# Designing a minibinder against acylphosphatase

The target is acylphosphatase.

Target sequence: MGRTVRIIVRGRVQGVGYRAWTEREALARGLQGWVRNRLDGSVEALISGDERQVEDMLRACRHGPRLAAVDDVTVQESAEPAGDAFRTAPTI

Starting binder sequence: MSEEKIREKRKEMEDLLDDFLHNAFLKRMVGKEKGVSPEKVEKEIEEKFKLFLSEIERIIKSQ

All structures and binding effects described here come from computation, with no measurement behind them.

## Round 1: H22Y

Binder H22, on helix 1, rests against target R19 and hydrogen-bonds to target T91. The predicted effect of H22Y is that binding gets weaker. The variant has no reliably modelled position on the target, so we can only suppose that the larger ring fits poorly here. The starting design remains the current lead.

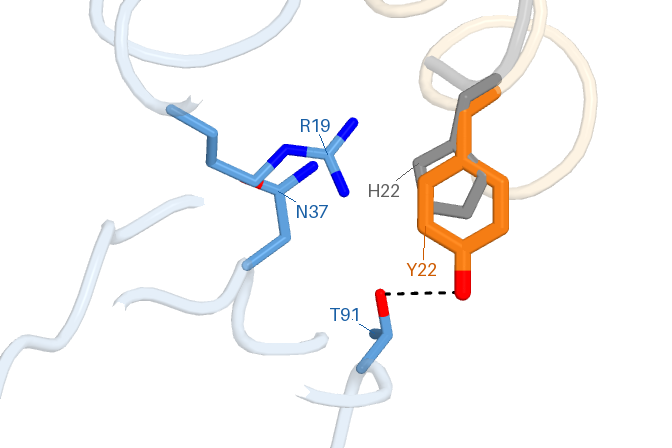
H22Y beside target R19, N37 and T91, with the old side chain in gray, the new one in orange and target residues in blue. Each close-up shows one of several predicted models, with close polar atoms joined by dashes; only those that persist from model to model count as bonds in the text.

## Round 2: D19F

Binder D19, on helix 1, hydrogen-bonds to the backbone of the target loop G15, V16 and G17, and forms a salt bridge with target R19. As a variant of the current lead, D19F is predicted to be a far weaker binder. No dependable bound structure emerges. Phenylalanine can neither accept those hydrogen bonds nor pair with arginine, which probably explains the loss. D19 stays.

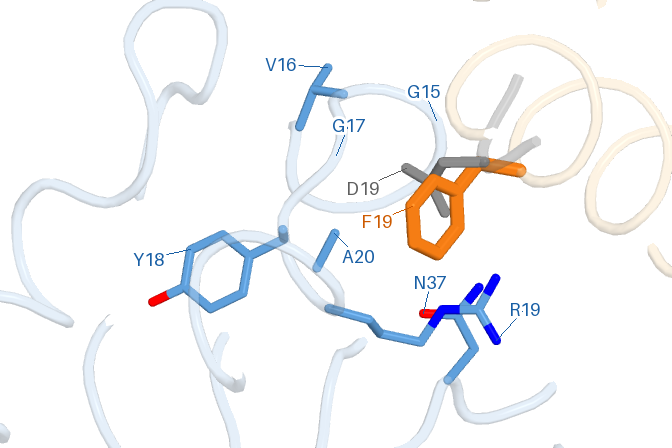
D19F with target residues G15 through A20 and N37.

## Round 3: R58D

Binder R58, on helix 2, lies against target R66, putting like charges close together. In the prediction, R58D appears to impair binding, and the change is dropped. The variant's placement is uncertain, so contacts cannot explain the result. Offering an opposite charge does not guarantee a useful salt bridge.

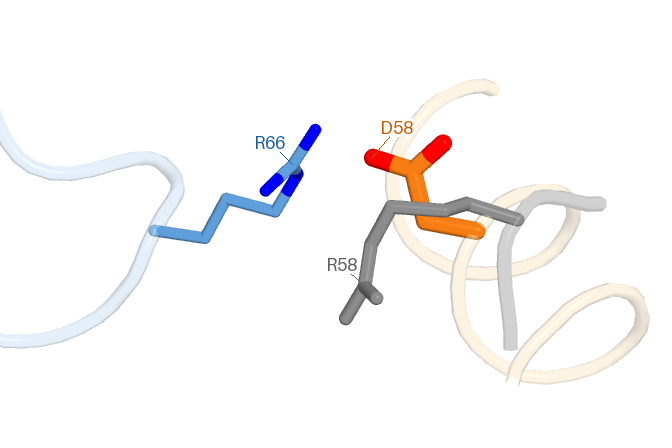
R58D overlaid on the earlier design's pose, next to target R66.

## Round 4: N23Y

Binder N23, on helix 1, hydrogen-bonds to target Q14 and touches both Q14 and G15. With N23Y, the binder is expected to grip the target better, and this becomes the current lead. Y23 loses the hydrogen bond but still lies against both residues, while binder H22 gains contact with target N37. A broad ring may cover this loop better than a small amide, especially where glycine leaves the backbone exposed.

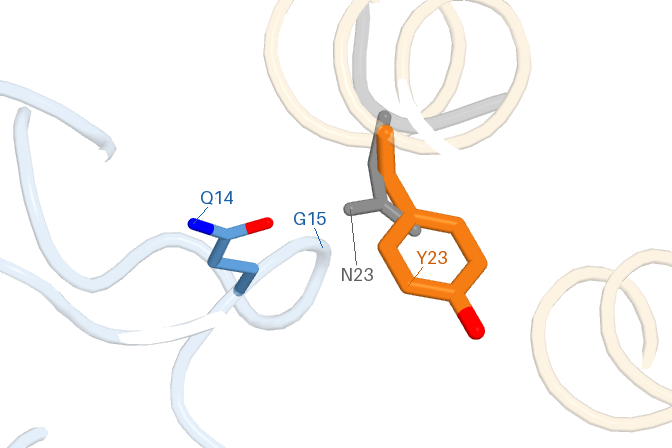
N23Y beside target Q14 and G15.

## Round 5: L51S

Binder L51, on helix 2, leans against target R12. The computed effect of L51S is that binding gets much weaker, so leucine stays. S51 loses the R12 contact and only grazes target L67. Arginine has a hydrocarbon stem, and serine is probably too small and polar to cover it.

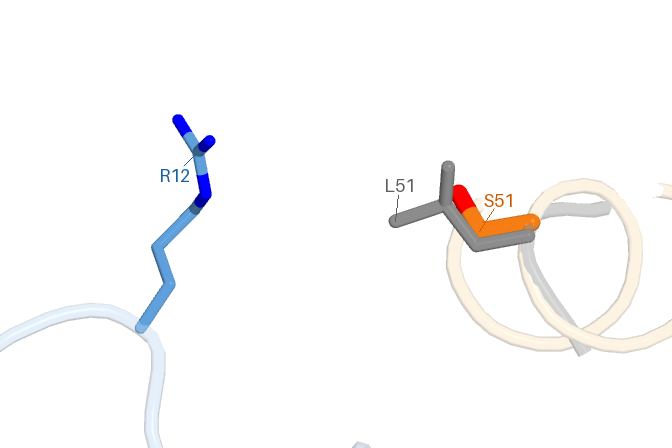
L51S beside target R12.

## Round 6: E55K

Binder E55, on helix 2, forms a salt bridge with target R66 and touches target L67. The E55K variant is predicted to be a far weaker binder than the current lead and is discarded. It cannot be placed on the target with confidence. Reversing the charge likely turns attraction to R66 into repulsion.

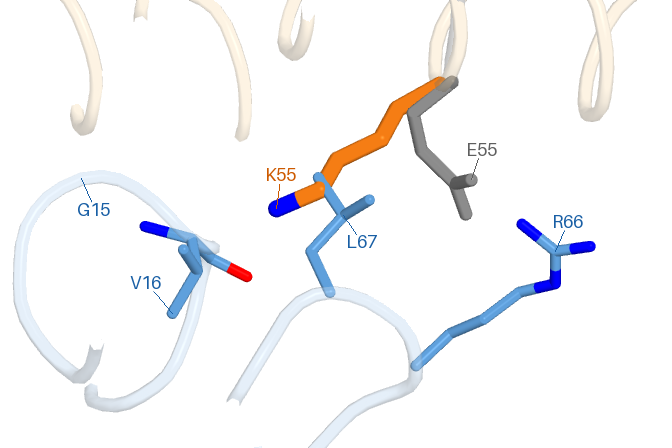
E55K overlaid on the earlier design's pose, with target G15, V16, R66 and L67.

## Round 7: D15F

Binder D15, on helix 1, sits against target A20. As modelled, D15F appears to impair binding, so D15 remains. F15 also touches A20, leaving the loss unexplained by that contact. The negative charge may matter, since D15 pairs with target R24 in the starting design.

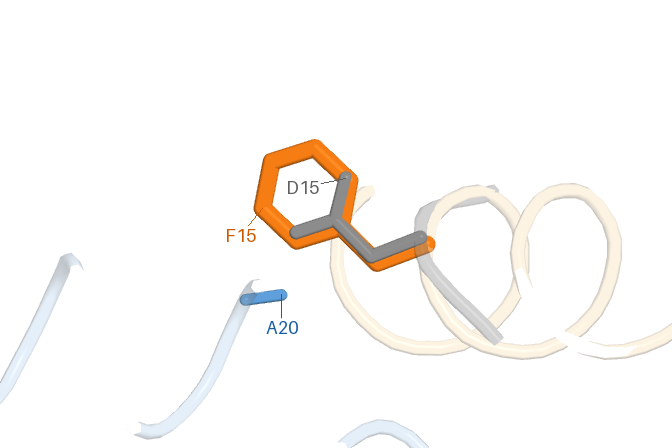
D15F beside target A20.

## Round 8: H22E

In the current lead, binder H22 touches target R19 and N37 and hydrogen-bonds to target T91. With H22E, the binder is predicted to grip the target better. E22 gives up the N37 contact, keeps the bond to T91 and forms a salt bridge with R19. That charge pairing is the likely source of the gain. The current lead is now H22E/N23Y.

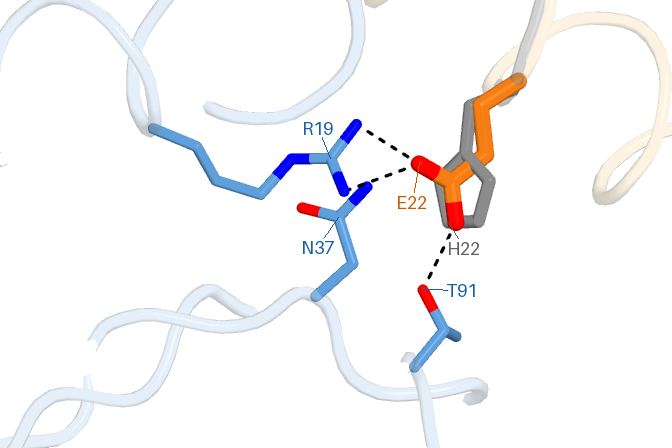
H22E with target R19, N37 and T91.

## Round 9: D15E

Binder D15 now touches target A20 and forms a salt bridge with target R24. The expected effect of D15E is that binding gets neither stronger nor weaker. E15 makes the same contacts, suggesting that an acid of either length serves here. The current lead keeps D15.

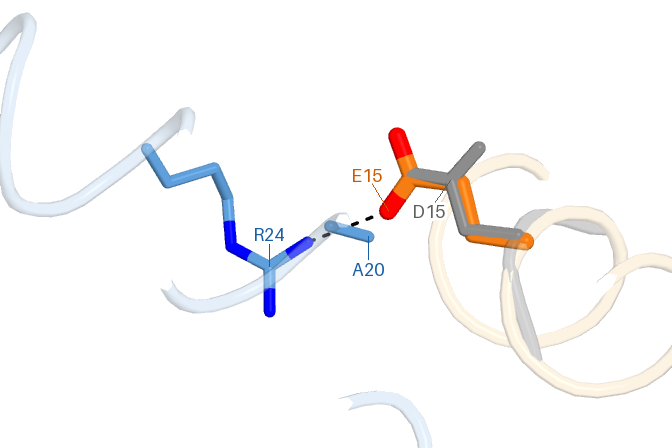
D15E beside target A20 and R24.

## Round 10: K48M

Binder K48, on helix 2, hydrogen-bonds to the backbone of target Q14 and touches target G15. As a variant of the current lead, K48M is computed to be a stronger binder. M48 settles instead against target R12 and V16, and binder L16 gains contact with target L67. Nonpolar packing seems to outweigh the lost hydrogen bond, perhaps because methionine is also easier to draw out of water than lysine. The current lead becomes H22E/N23Y/K48M.

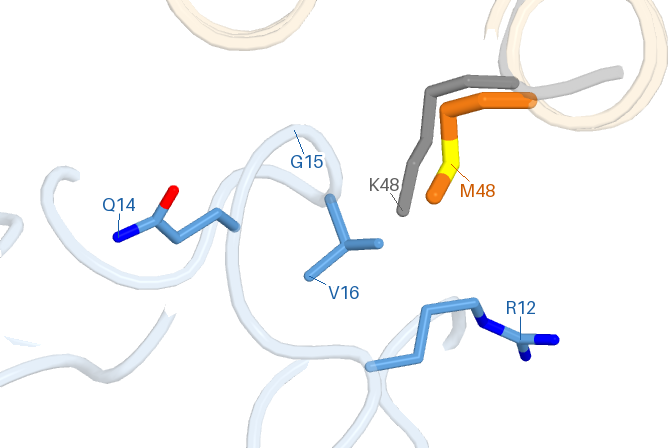
K48M with target R12, Q14, G15 and V16.

## Round 11: R58Q

Binder R58 still lies against the similarly charged target R66. In the model, R58Q appears to have essentially no effect on binding and is not adopted. Q58 only brushes R66, and binder L16 loses contact with target L67. Any relief from repulsion may be offset by reduced packing.

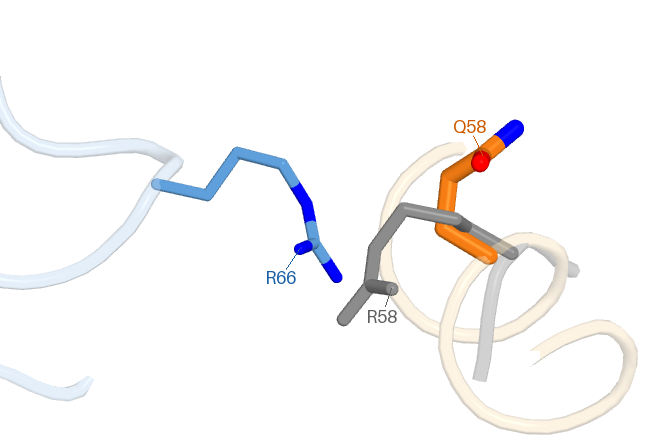
R58Q beside target R66.

## Round 12: R58Y

This change replaces binder R58, next to target R66, with an uncharged aromatic residue. With R58Y, the binder's predicted grip is about the same. Y58 keeps contact with R66, while binder L16 again loses target L67. Since neither neutral replacement helps, repulsion at this position is probably a minor cost. R58 stays.

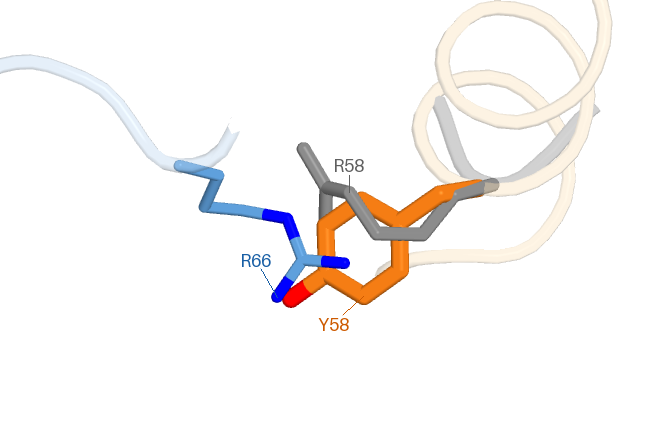
R58Y beside target R66.

## Round 13: D19N

Binder D19 bonds to the backbone of target G15, V16 and G17 and pairs with target R19. Asparagine has nearly the same shape but no charge. The predicted effect of D19N is that binding gets far weaker, so D19 is retained.

N19 keeps only its contact with G15. Binder D15 also loses target A20, and binder L16 loses target V16 and L67. Together with D19F, this suggests that the site needs a carboxylate. Consecutive backbone NH groups beside an arginine make a classic anion pocket, which a neutral amide satisfies poorly.

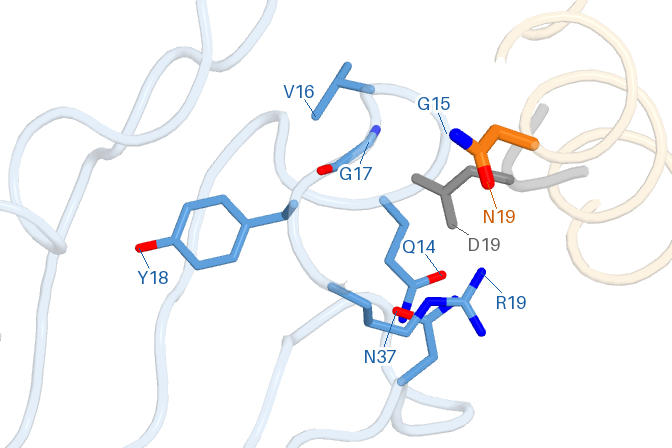
D19N with target residues Q14 through R19 and N37.

## Round 14: Y23F

Binder Y23 covers target Q14 and G15, and this change removes its hydroxyl. The Y23F variant is predicted to be about as effective a binder as the current lead. F23 covers the same residues, so the ring probably does the work. Y23 is kept.

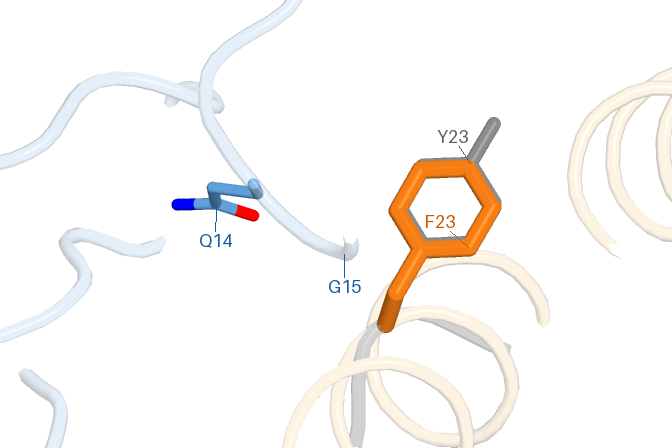
Y23F beside target Q14 and G15.

## Round 15: Y23R

Here the ring of binder Y23, lying on target Q14 and G15, gives way to a long, positive side chain. By computation, Y23R appears to impair binding severely, and Y23 stays. R23 touches both residues and hydrogen-bonds to Q14, but binder M48 loses target V16. As with the original asparagine, that hydrogen bond seems a poor substitute for a ring. Positive charge may also be unwelcome on this arginine-rich surface.

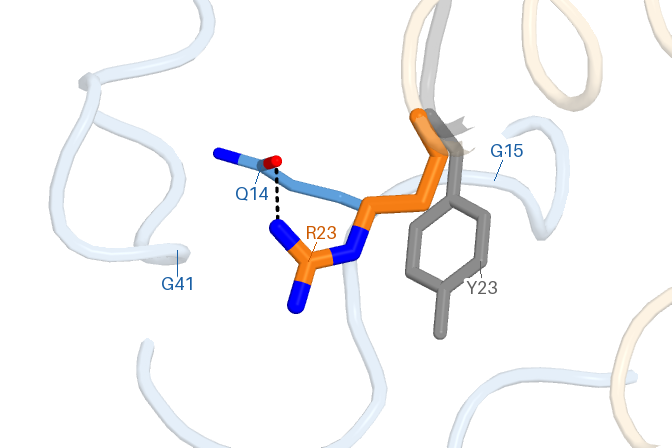
Y23R with target Q14, G15 and G41.

## Round 16: E55M

In the current lead, binder E55 rests against target R66 and L67 without a modelled salt bridge. With E55M, the binder is expected to grip the target far worse, so E55 remains. M55 touches target V16 and L67, while binder L16 loses both and binder M48 loses V16. Methionine may displace these neighbours. Given the result for E55K, a negative charge near R66 probably matters too.

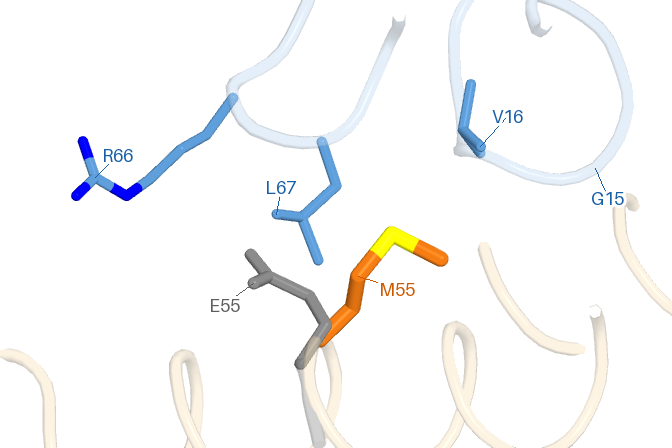
E55M with target G15, V16, R66 and L67.

## Round 17: F52V

Binder F52, on helix 2, makes only glancing contact with target L67. The computed effect of F52V is that binding gets neither stronger nor weaker. V52 just brushes target G15 and L67, so neither side chain seems to contribute much to the interface. The current lead keeps F52.

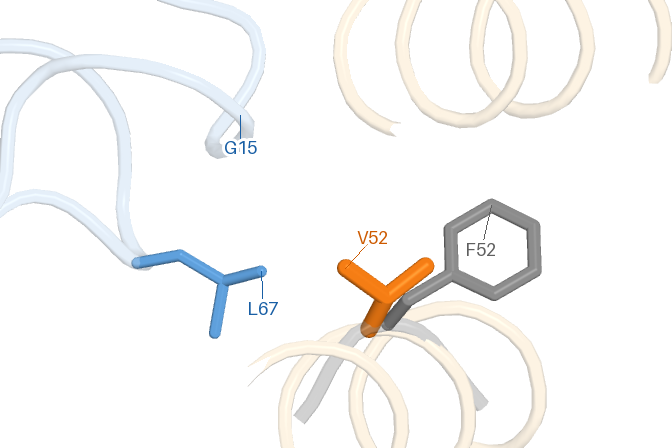
F52V with target G15 and L67.

## Round 18: F49K

Binder F49, on helix 2, has no consistent contact with the target. As a variant of the current lead, F49K is predicted to be a roughly equal binder and is not carried forward. K49 likewise has no lasting target contact, although binder M48 shifts from target V16 to G15. Position 49 probably lies outside the binding surface.

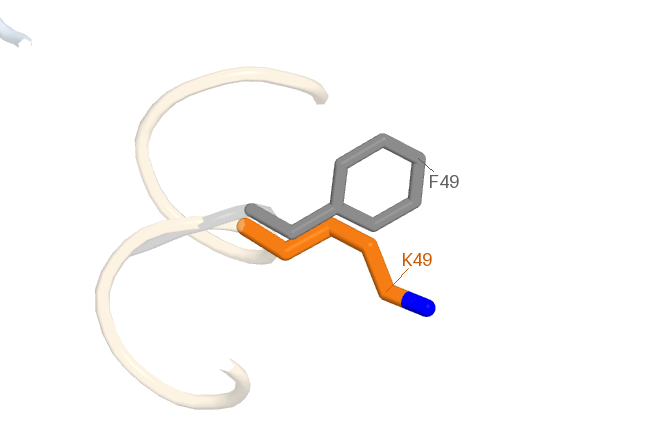
F49K, with no target residue near enough to be drawn.

## Round 19: L26Q

Binder L26, on helix 1, rests on target T91. In the prediction, L26Q appears to impair binding, so L26 stays. Q26 leaves T91, hydrogen-bonds to target Q14 and the backbone of target R38, and touches target L39. These new contacts do not explain the loss. Possibly they fail to repay the cost of stripping water from the amide and giving up leucine's packing.

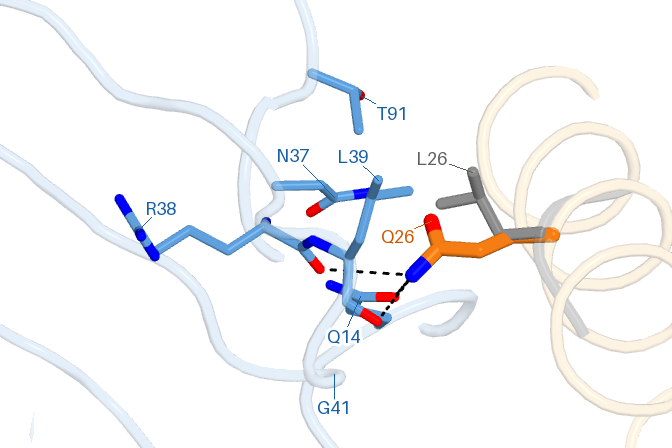
L26Q with target Q14, N37, R38, L39, G41 and T91.

## The final design

The best design overall is H22E/N23Y/K48M. It is predicted to bind far better than the starting design, and its interface is modelled with confidence.

Final binder sequence: MSEEKIREKRKEMEDLLDDFLEYAFLKRMVGKEKGVSPEKVEKEIEEMFKLFLSEIERIIKSQ

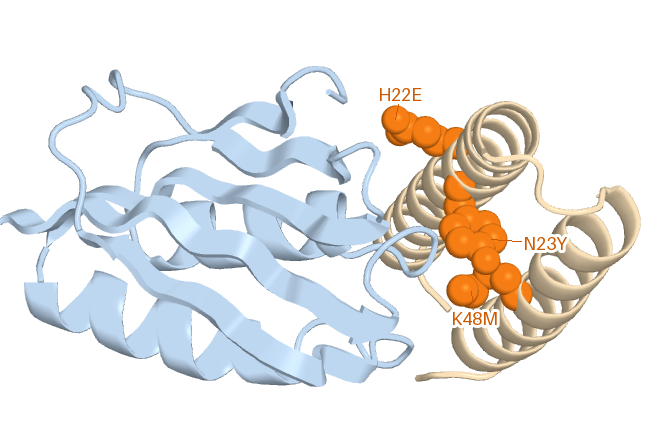
The whole final complex, with the target in pale blue, the binder in pale orange and the side chains changed by H22E/N23Y/K48M as orange spheres.

## What this target wants from a binder

The predictions favor well-placed acids facing the target's arginines. Binder D19 appears to be the anchor, engaging the backbone of target G15 to G17 as well as target R19. Binder E22 also pairs with R19, binder E55 sits beside target R66, and either acid serves at binder position 15, near target R24.

Around these charges, the predictions favor aromatic and nonpolar packing. Binder position 23 prefers tyrosine or phenylalanine over target Q14 and G15. Binder M48 and L51 cover target R12, binder M48 and L16 meet target V16, and binder L26 rests on target T91. Binder positions 49 and 52 tolerate the changes tried, and position 58 accepts glutamine or tyrosine.

The predictions argue against removing the binder's negative charge at 15, 19 or 55, placing arginine at 23, or making its leucines at 26 and 51 polar. They also disfavor aspartate at binder position 58, so a nearby target arginine is not reason enough to add an acid.